The target is tellurite resistance protein TerB from Dyadobacter: MKHSNLFAYVELSKFVEGLTLDPNRCRADLLSMHAYFKIIPSRMFSDKLAPEWDDLCNTVTRSGIAYDDEGRVMMNAVKNTIGQMSKDECLEIAERIVLLKQKVDDEF

The starting antibody Fv, with each chain numbered sequentially: VH: QVQLVQSGAEVKKPGASVKVSCKASGFILLVIAIHWVRQAPGQGLEWMGYIILNDGYTKYNEKFKGKATMTSDTSASTAYMELSSLRSDDTAVYYCARLLLFVTSGNYWGQGTTVTVSS VL: DIVMTQSPSTLSASVGDRVTITCKASQSIGSKLAWYQQKPGKAPKLLISDASTLQSGVPSRFSGSGSGTEFTLTISSLQPDDFATYFCQQYGSKSITFGQGTKLEIK

Here is the predicted structure of the unmutated complex.
Amino acid sequence: MKHSNLFAYVELSKFVEGLTLDPNRCRADLLSMHAYFKIIPSRMFSDKLAPEWDDLCNTVTRSGIAYDDEGRVMMNAVKNTIGQMSKDECLEIAERIVLLKQKVDDEF
Amino acid sequence: QVQLVQSGAEVKKPGASVKVSCKASGFILLVIAIHWVRQAPGQGLEWMGYIILNDGYTKYNEKFKGKATMTSDTSASTAYMELSSLRSDDTAVYYCARLLLFVTSGNYWGQGTTVTVSS
Amino acid sequence: DIVMTQSPSTLSASVGDRVTITCKASQSIGSKLAWYQQKPGKAPKLLISDASTLQSGVPSRFSGSGSGTEFTLTISSLQPDDFATYFCQQYGSKSITFGQGTKLEIK
């Protein structure tokens, strides 16, 4: 049975340290740390937890890339998606990340 | 308004079991981790573990493995903790709490459930 | 597990006094420390998170400081409502531990 590795443990811990679960700040926190969704591949998680990370990543990319009038990338899919979420949706995403981190910690 | 409401006080004899409930209400559609914390008379707080209401995931403090069993009923937004093989030193107030361990905003505590174990 | 040691165990003070309660961790927890106030028969109330962040509705006479292994809770001018037991709690590891408490009594 494959466990989550140290990379997932360390990077997810850093992500969580930057999150507040304050509805008024949560969007800003997620936007400032959006790169964590790209730099942590799901394969770094255990077989049990990888689907949770995949679903998170799918959720925060659902709006796709935002393009300018000339077809250049204006916002990556994560920034574009988080920017369109409600305060409650942002809070839910942050809580899912925190709880996933707790589950990763429990494997170590 | 966010609340955690616990079941009422229990008086039990040694060897019996007890099941304490903790109903969560007023939470927006959020993933909920419910922690259980005990406090013996005149003593400090002792963390027992947590359960995630939404999927039943549990983590126990090793000290309480075999003594405590945490379960949940997601449709009722209720967490349960059962204590087995009660002894007099299990006499305590048992709290449920929503603790977001890595971010402490939004911490909420139940009112506590007194469990008294006496002959 | 990270052991949290509070001092003093009991503190006698008068209204208007400045009081300080100390909490030591057996290993570094960064700033992942909370302070709670508990009155008899009541659940703990969160005062301070992240070592120094005052919670909404908590009077400004409460303050927290420290990082790593040593932390303090300070009440700058003690009020009658402040006589209670105070606990620290660490959340810098995968388990939670609490200090044993400090009972703040009227002199």

All structures and binding effects here are computed rather than measured, so they may be mistaken.

The first step is VH p.Leu101Gly, in CDR-H3, where the leucine only grazes target Gln102. Against the target, this makes for a worse predicted binder, and the starting design remains the current lead. The variant has no reliable bound pose. So slight a contact hardly explains the loss, but glycine may leave the loop too flexible.

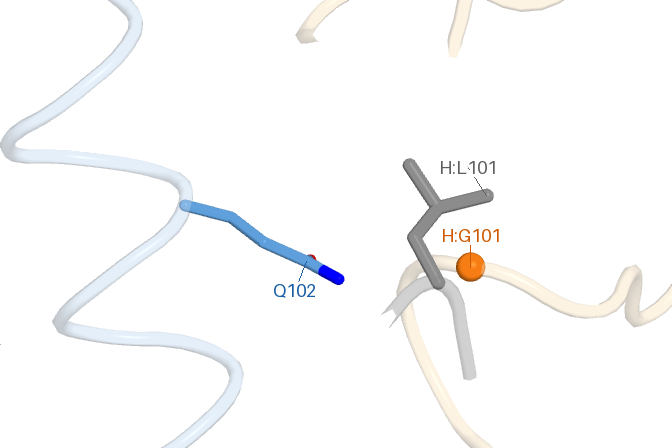
VH p.Leu101Gly beside target Gln102, with the old side chain in gray, the new residue in orange and target residues in blue. Only one of the repeated predictions is pictured each time, with dashes for its possible hydrogen bonds; the discussion ignores those that don't recur across predictions.

Next door, VH p.Phe102Ile replaces a ring that has no consistent contact with the target. Think of it as an upgrade to predicted binding, and it becomes the current lead. The isoleucine rests against target Val16 and Lys101. Elsewhere, VH Leu29 reaches target Leu91, VH Ser105 meets target Leu21, and VL Lys94 gains a backbone hydrogen bond to target Gln102, though VH Tyr57 loses its packing against target Asp106. A compact, branched hydrophobe probably seats more easily here than the ring.

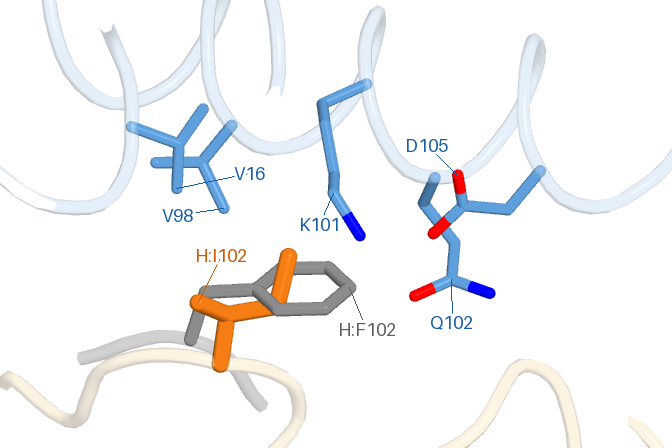
VH p.Phe102Ile with target Val16, Val98, Lys101, Gln102 and Asp105.

In CDR-H2, VH p.Tyr50Val changes a tyrosine that lies against target Gln102 and hydrogen bonds to target Asp106. With it applied, binding is predicted to fall sharply, so the tyrosine stays. No dependable pose emerges. Valine is much shorter and has no hydroxyl, so it presumably cannot replace either interaction.

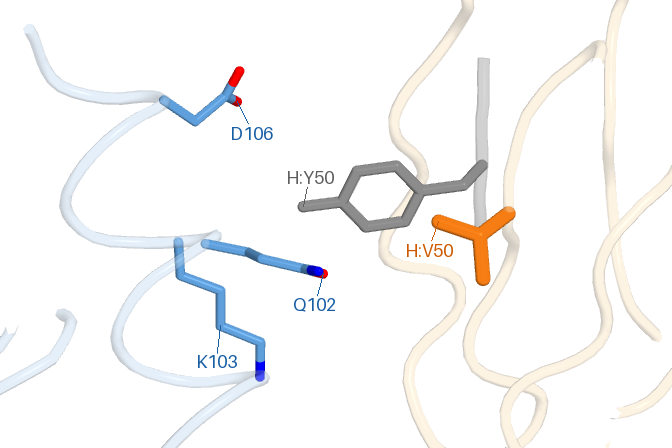
VH p.Tyr50Val with target Gln102, Lys103 and Asp106.

VH p.Ile102Asp puts a carboxylate where the isoleucine meets target Val16 and Lys101. This makes for a far worse binder in the prediction and is dropped. The aspartate only brushes Val16, and the backbone hydrogen bond between VL Lys94 and target Gln102 disappears. Despite the nearby lysine, the site seems to favor nonpolar packing, and stripping water from a charge is costly.

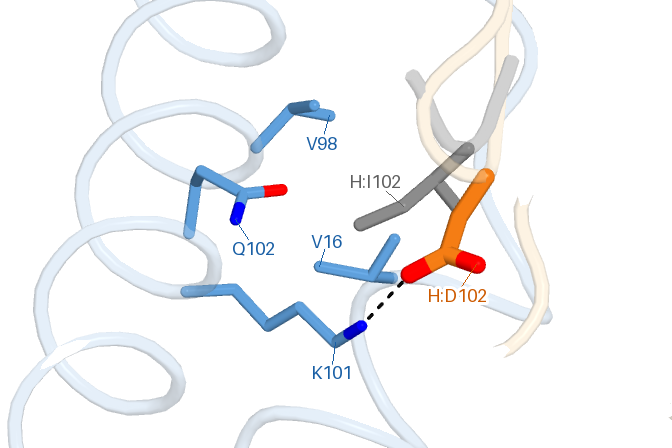
VH p.Ile102Asp among target Val16, Val98, Lys101 and Gln102.

VH p.Tyr50His returns to the tyrosine that engages target Gln102 and Asp106. Count it as a downgrade to modelled binding, leaving the current lead in place. Histidine just reaches Gln102 and makes no bond to Asp106. The pose shifts, parting VH Leu29 from target Leu91 and VH Ile102 from target Val16 and Lys101. Together with the valine result, this suggests that tyrosine's length and hydroxyl matter, and a smaller polar ring is only a partial substitute.

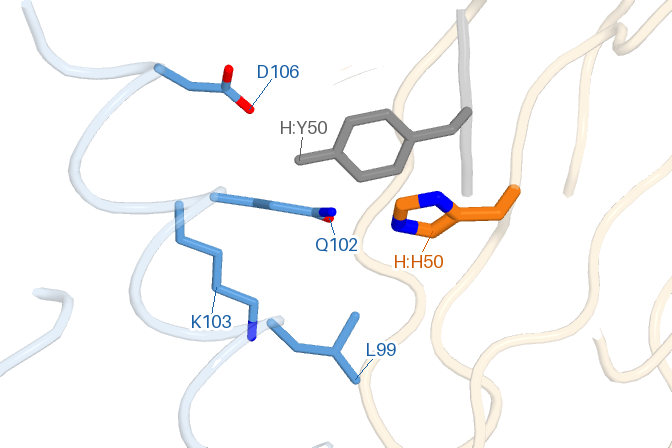
VH p.Tyr50His with target Leu99, Gln102, Lys103 and Asp106.

Over in CDR-H1, VH p.Ile28Glu alters a residue that leans on target Asp88. With this substitution, binding is expected to be reduced, and it is not kept. The glutamate still touches Asp88, bringing like charges together, and the pose moves. VH Leu30, Ala33 and Ile102 pick up target Glu92, Leu99 and Leu21 respectively, while contacts with target Lys101 and Gln102 are among those lost. Repulsion is the likely cause, and the new packing apparently does not compensate.

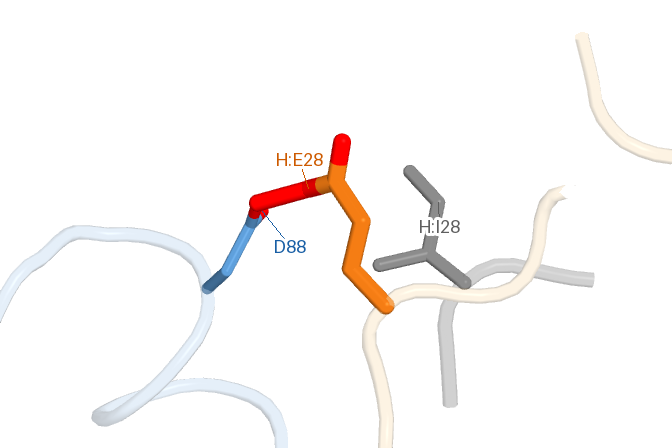
VH p.Ile28Glu next to target Asp88.

VH p.Val103Leu lengthens a CDR-H3 side chain that sits against target Leu21 and Val98. The result is an essentially unchanged predicted binder, so the current lead keeps valine. Leucine contacts target Thr20 instead, while VH Ile102 takes up target Val98. It looks like an even trade of packing.

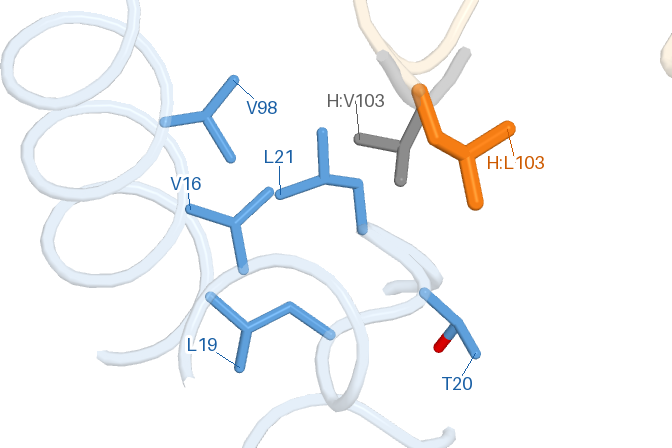
VH p.Val103Leu with target Val16, Leu19, Thr20, Leu21 and Val98.

The next step combines VH p.Leu101Ile + p.Val103Lys. In the current lead, the leucine contacts target Gln102, and the valine target Leu21 and Val98. Think of the pair as an upgrade to computed binding, and both are carried forward. VH Ile101 now lies against target Val98, while VH Lys103 only skims target Thr20. VH Ile102 leaves target Val16, and VL Lys94 loses its backbone hydrogen bond to target Gln102. Pairing isoleucine with a nonpolar partner may help, but neither substitution is tested alone, so the credit cannot be assigned.

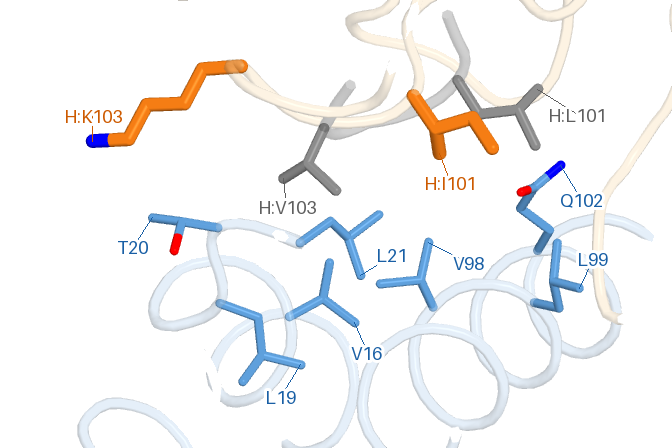
VH p.Leu101Ile + p.Val103Lys with target residues including Thr20, Leu21, Val98 and Gln102.

VH p.Tyr57Asn + p.Ile101Phe changes CDR-H2 and CDR-H3 together. The tyrosine rests on target Lys103 and hydrogen bonds to target Asp106, and the isoleucine touches target Val98. With both applied, predicted binding is greatly reduced, and neither is kept. The binder cannot be placed with confidence. Asparagine may be too short, phenylalanine too bulky, or both.

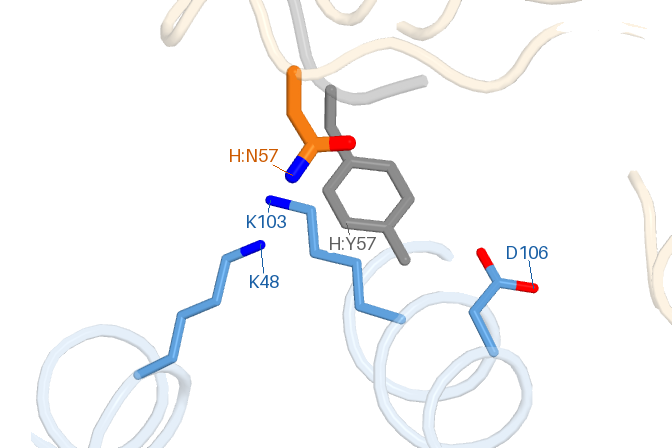
VH p.Tyr57Asn with target Lys48, Lys103 and Asp106.

VH p.Asp55Tyr replaces a CDR-H2 aspartate that forms a salt bridge with target Lys103 but also sits near the like charge of target Glu52. This makes for a much worse modelled binder, so the aspartate stays. There is no trustworthy pose to inspect. The salt bridge plausibly outweighs any repulsion, and a large ring may also fit poorly.

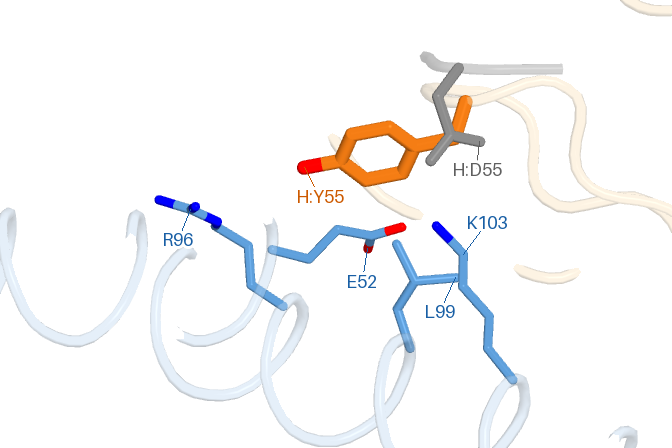
VH p.Asp55Tyr with target Glu52, Arg96, Leu99 and Lys103.

Back in CDR-H3, VH p.Ser105Asn changes a serine in glancing contact with target Leu21. Think of it as neutral for predicted binding, with no change of lead. Asparagine finds no lasting partner, which suggests that this position contributes little.

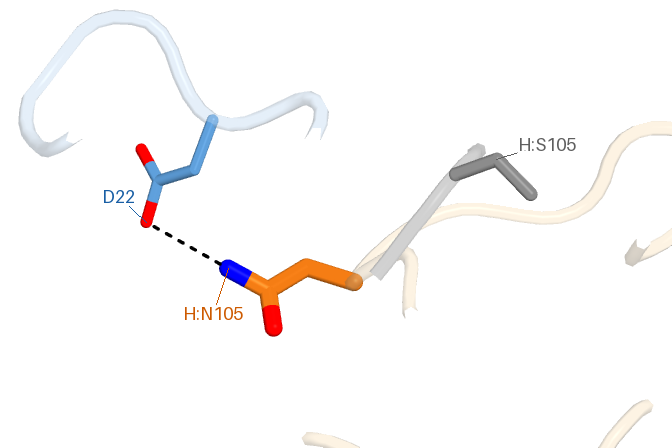
VH p.Ser105Asn near target Asp22, with the old binder superimposed on the new pose.

VH p.Leu29Phe enlarges a CDR-H1 residue lying against target Leu91 and Glu92. With it applied, binding is expected to be enhanced, and this variant becomes the current lead. The ring keeps those contacts and extends to target Glu95. It probably covers more of the helix face, where the glutamates' methylene groups offer packing surface alongside the leucine.

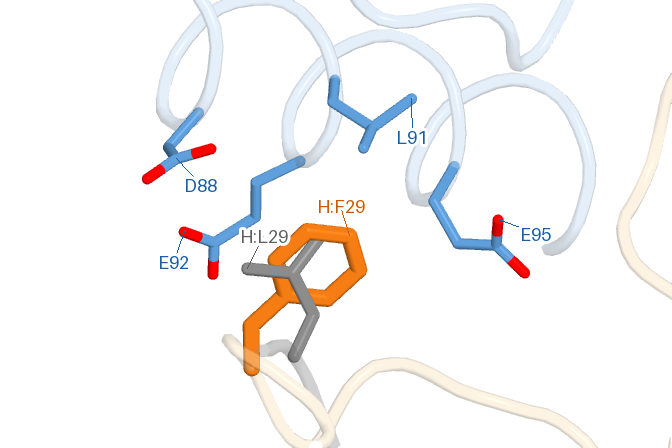
VH p.Leu29Phe with target Asp88, Leu91, Glu92 and Glu95.

VH p.Thr104Gly + VL p.Lys94Ser involves both chains. The CDR-H3 threonine lightly touches target Thr20, Leu21 and Asp22, while the CDR-L3 lysine lies against target Asp105 and hydrogen bonds to the backbone of target Phe108. Together the substitutions make for a better predicted binder, and both join the current lead. VL Ser94 contacts target Gln102 and hydrogen bonds to target Asp106, while VH Gly104 still grazes target Thr20 and Leu21. VH Lys103 gains a backbone-to-backbone hydrogen bond with target Leu21, VH Ile102 trades target Thr20 for Leu19, and VH Ile101 gives up a contact with target Gln102. Glycine may let CDR-H3 settle against the target loop, and serine may suit the aspartate, but their contributions cannot be separated.

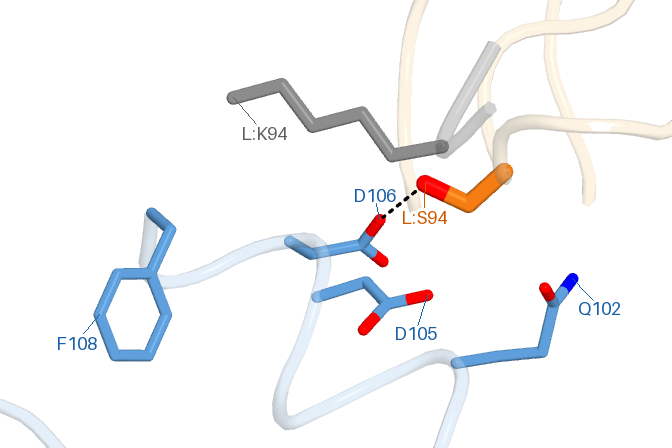
VL p.Lys94Ser with target Gln102, Asp105, Asp106 and Phe108.

VH p.Tyr57Phe removes just the hydroxyl from a residue that touches target Lys103 and Asp106 and hydrogen bonds to the latter. Read this as a downgrade to computed binding, so tyrosine is retained. The ring still meets target Lys103 but no longer Asp106, and VH Tyr50 and VL Ser94 lose their own hydrogen bonds to that aspartate. The hydroxyl therefore seems to support a wider polar network.

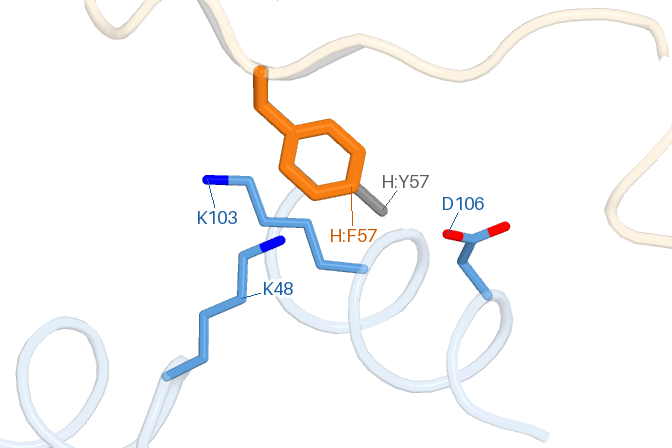
VH p.Tyr57Phe with target Lys48, Lys103 and Asp106.

In VH p.Ile32Leu + p.Ile52Gly, the first isoleucine, in CDR-H1, brushes target Glu95 and Leu99, and the second, in CDR-H2, presses against Leu99. With the pair applied, predicted binding drops steeply, and the current lead stands. VH Leu32 only grazes target Glu95 and VH Gly52 has no stable contact, although VH Val31 gains packing on that glutamate. Uncovering target Leu99 is a plausible cause, though the glycine is not tested alone.

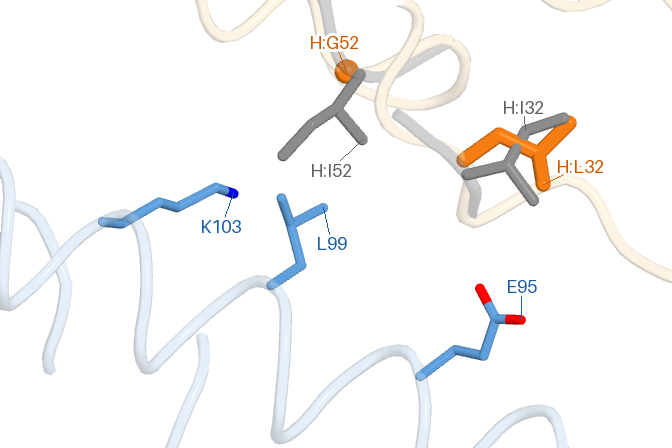
VH p.Ile32Leu + p.Ile52Gly with target Glu95, Leu99 and Lys103.

VH p.Tyr57His + p.Ile102Phe changes the tyrosine at target Lys103 and Asp106, along with the isoleucine now nestled against target Leu19, Leu21 and Val98. This makes for a worse modelled binder and is set aside. Histidine keeps only target Lys103. Phenylalanine retains the isoleucine's partners and adds target Val16, but VH Ile101 comes off target Val98. The missing bond to target Asp106, crowding in CDR-H3, or both could be responsible.

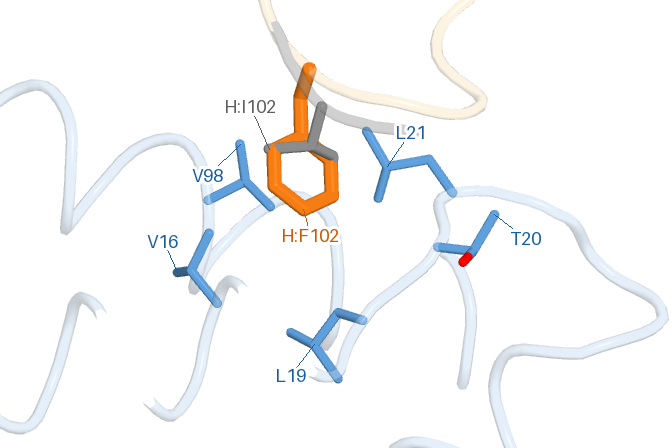
VH p.Ile102Phe with target Val16, Leu19, Thr20, Leu21 and Val98.

VH p.Ile32Val trims the residue at the fringe of target Glu95 and Leu99. Think of it as neutral for expected binding, and the current lead keeps isoleucine. Valine makes the same light contacts, and VH Val31 picks up target Glu95. The extra carbon apparently does little.

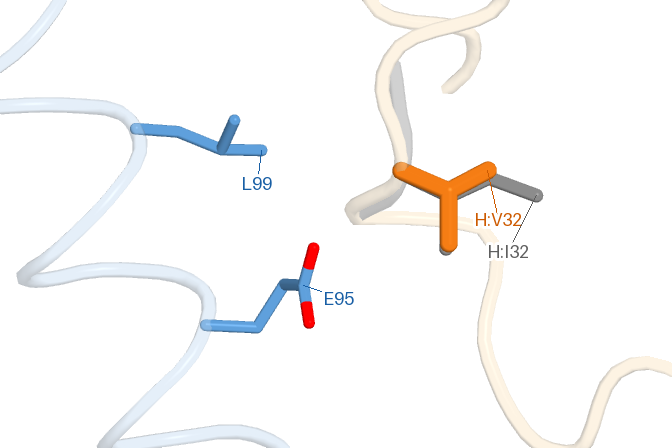
VH p.Ile32Val with target Glu95 and Leu99.

VH p.Ile102Val makes the same trim where the side chain meets target Leu19, Leu21 and Val98. With it applied, binding is predicted to be roughly maintained, and the current lead is unchanged. Valine loses Leu19 but holds Leu21 and Val98, and VH Val31 again gains target Glu95. A smaller branched hydrophobe seems sufficient.

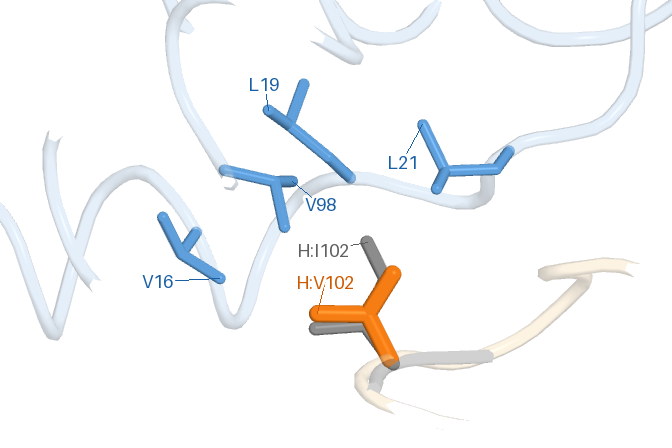
VH p.Ile102Val with target Val16, Leu19, Leu21 and Val98.

The best design overall carries VH p.Leu29Phe + p.Leu101Ile + p.Phe102Ile + p.Val103Lys + p.Thr104Gly and VL p.Lys94Ser, and is predicted to bind far better than the start.

Its sequence is: VH: QVQLVQSGAEVKKPGASVKVSCKASGFIFLVIAIHWVRQAPGQGLEWMGYIILNDGYTKYNEKFKGKATMTSDTSASTAYMELSSLRSDDTAVYYCARLLIIKGSGNYWGQGTTVTVSS VL: DIVMTQSPSTLSASVGDRVTITCKASQSIGSKLAWYQQKPGKAPKLLISDASTLQSGVPSRFSGSGSGTEFTLTISSLQPDDFATYFCQQYGSSSITFGQGTKLEIK

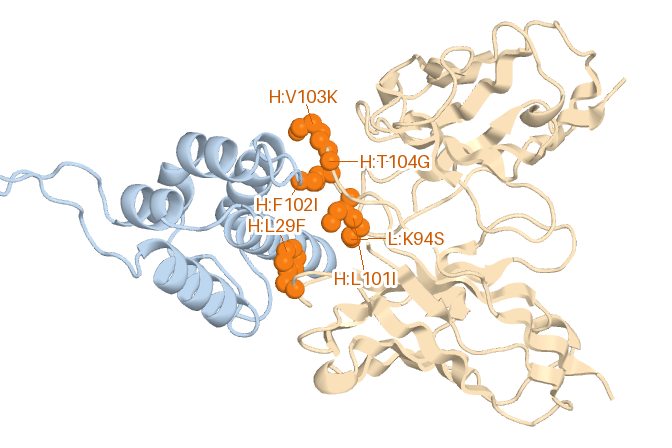
The whole final complex, with the target in pale blue, the binder in pale orange and side chains that differ from the start as orange spheres.

For this target, the predictions favor compact hydrophobes beside a well-preserved polar network. VH 101 and 102 cover target Leu21 and Val98, with isoleucine at both and valine about as good at 102. Phenylalanine at VH 29 spans target Leu91, Glu92 and Glu95, while VH Ile52 covers target Leu99. Target Asp106 takes hydrogen bonds from VH Tyr50, VH Tyr57 and VL Ser94, and target Lys103 pairs with VH Asp55. VH Lys103, next to Gly104, bonds to the target backbone at Glu17, Leu19 and Leu21, though both binder residues arrive only in paired substitutions. The final model also has salt bridges from VH Lys59, VH Arg98 and VL Lys32 to target Asp106, Glu95 and Glu17 respectively, which no step probes.

The predictions argue against acids at VH 102 or at VH 28 beside target Asp88, glycine at VH 101, smaller residues in place of VH Tyr50, losing the hydroxyl of VH Tyr57, and trading VH Asp55 for a bulky ring. Glycine at VH 52 is also suspect, on the evidence of a paired substitution.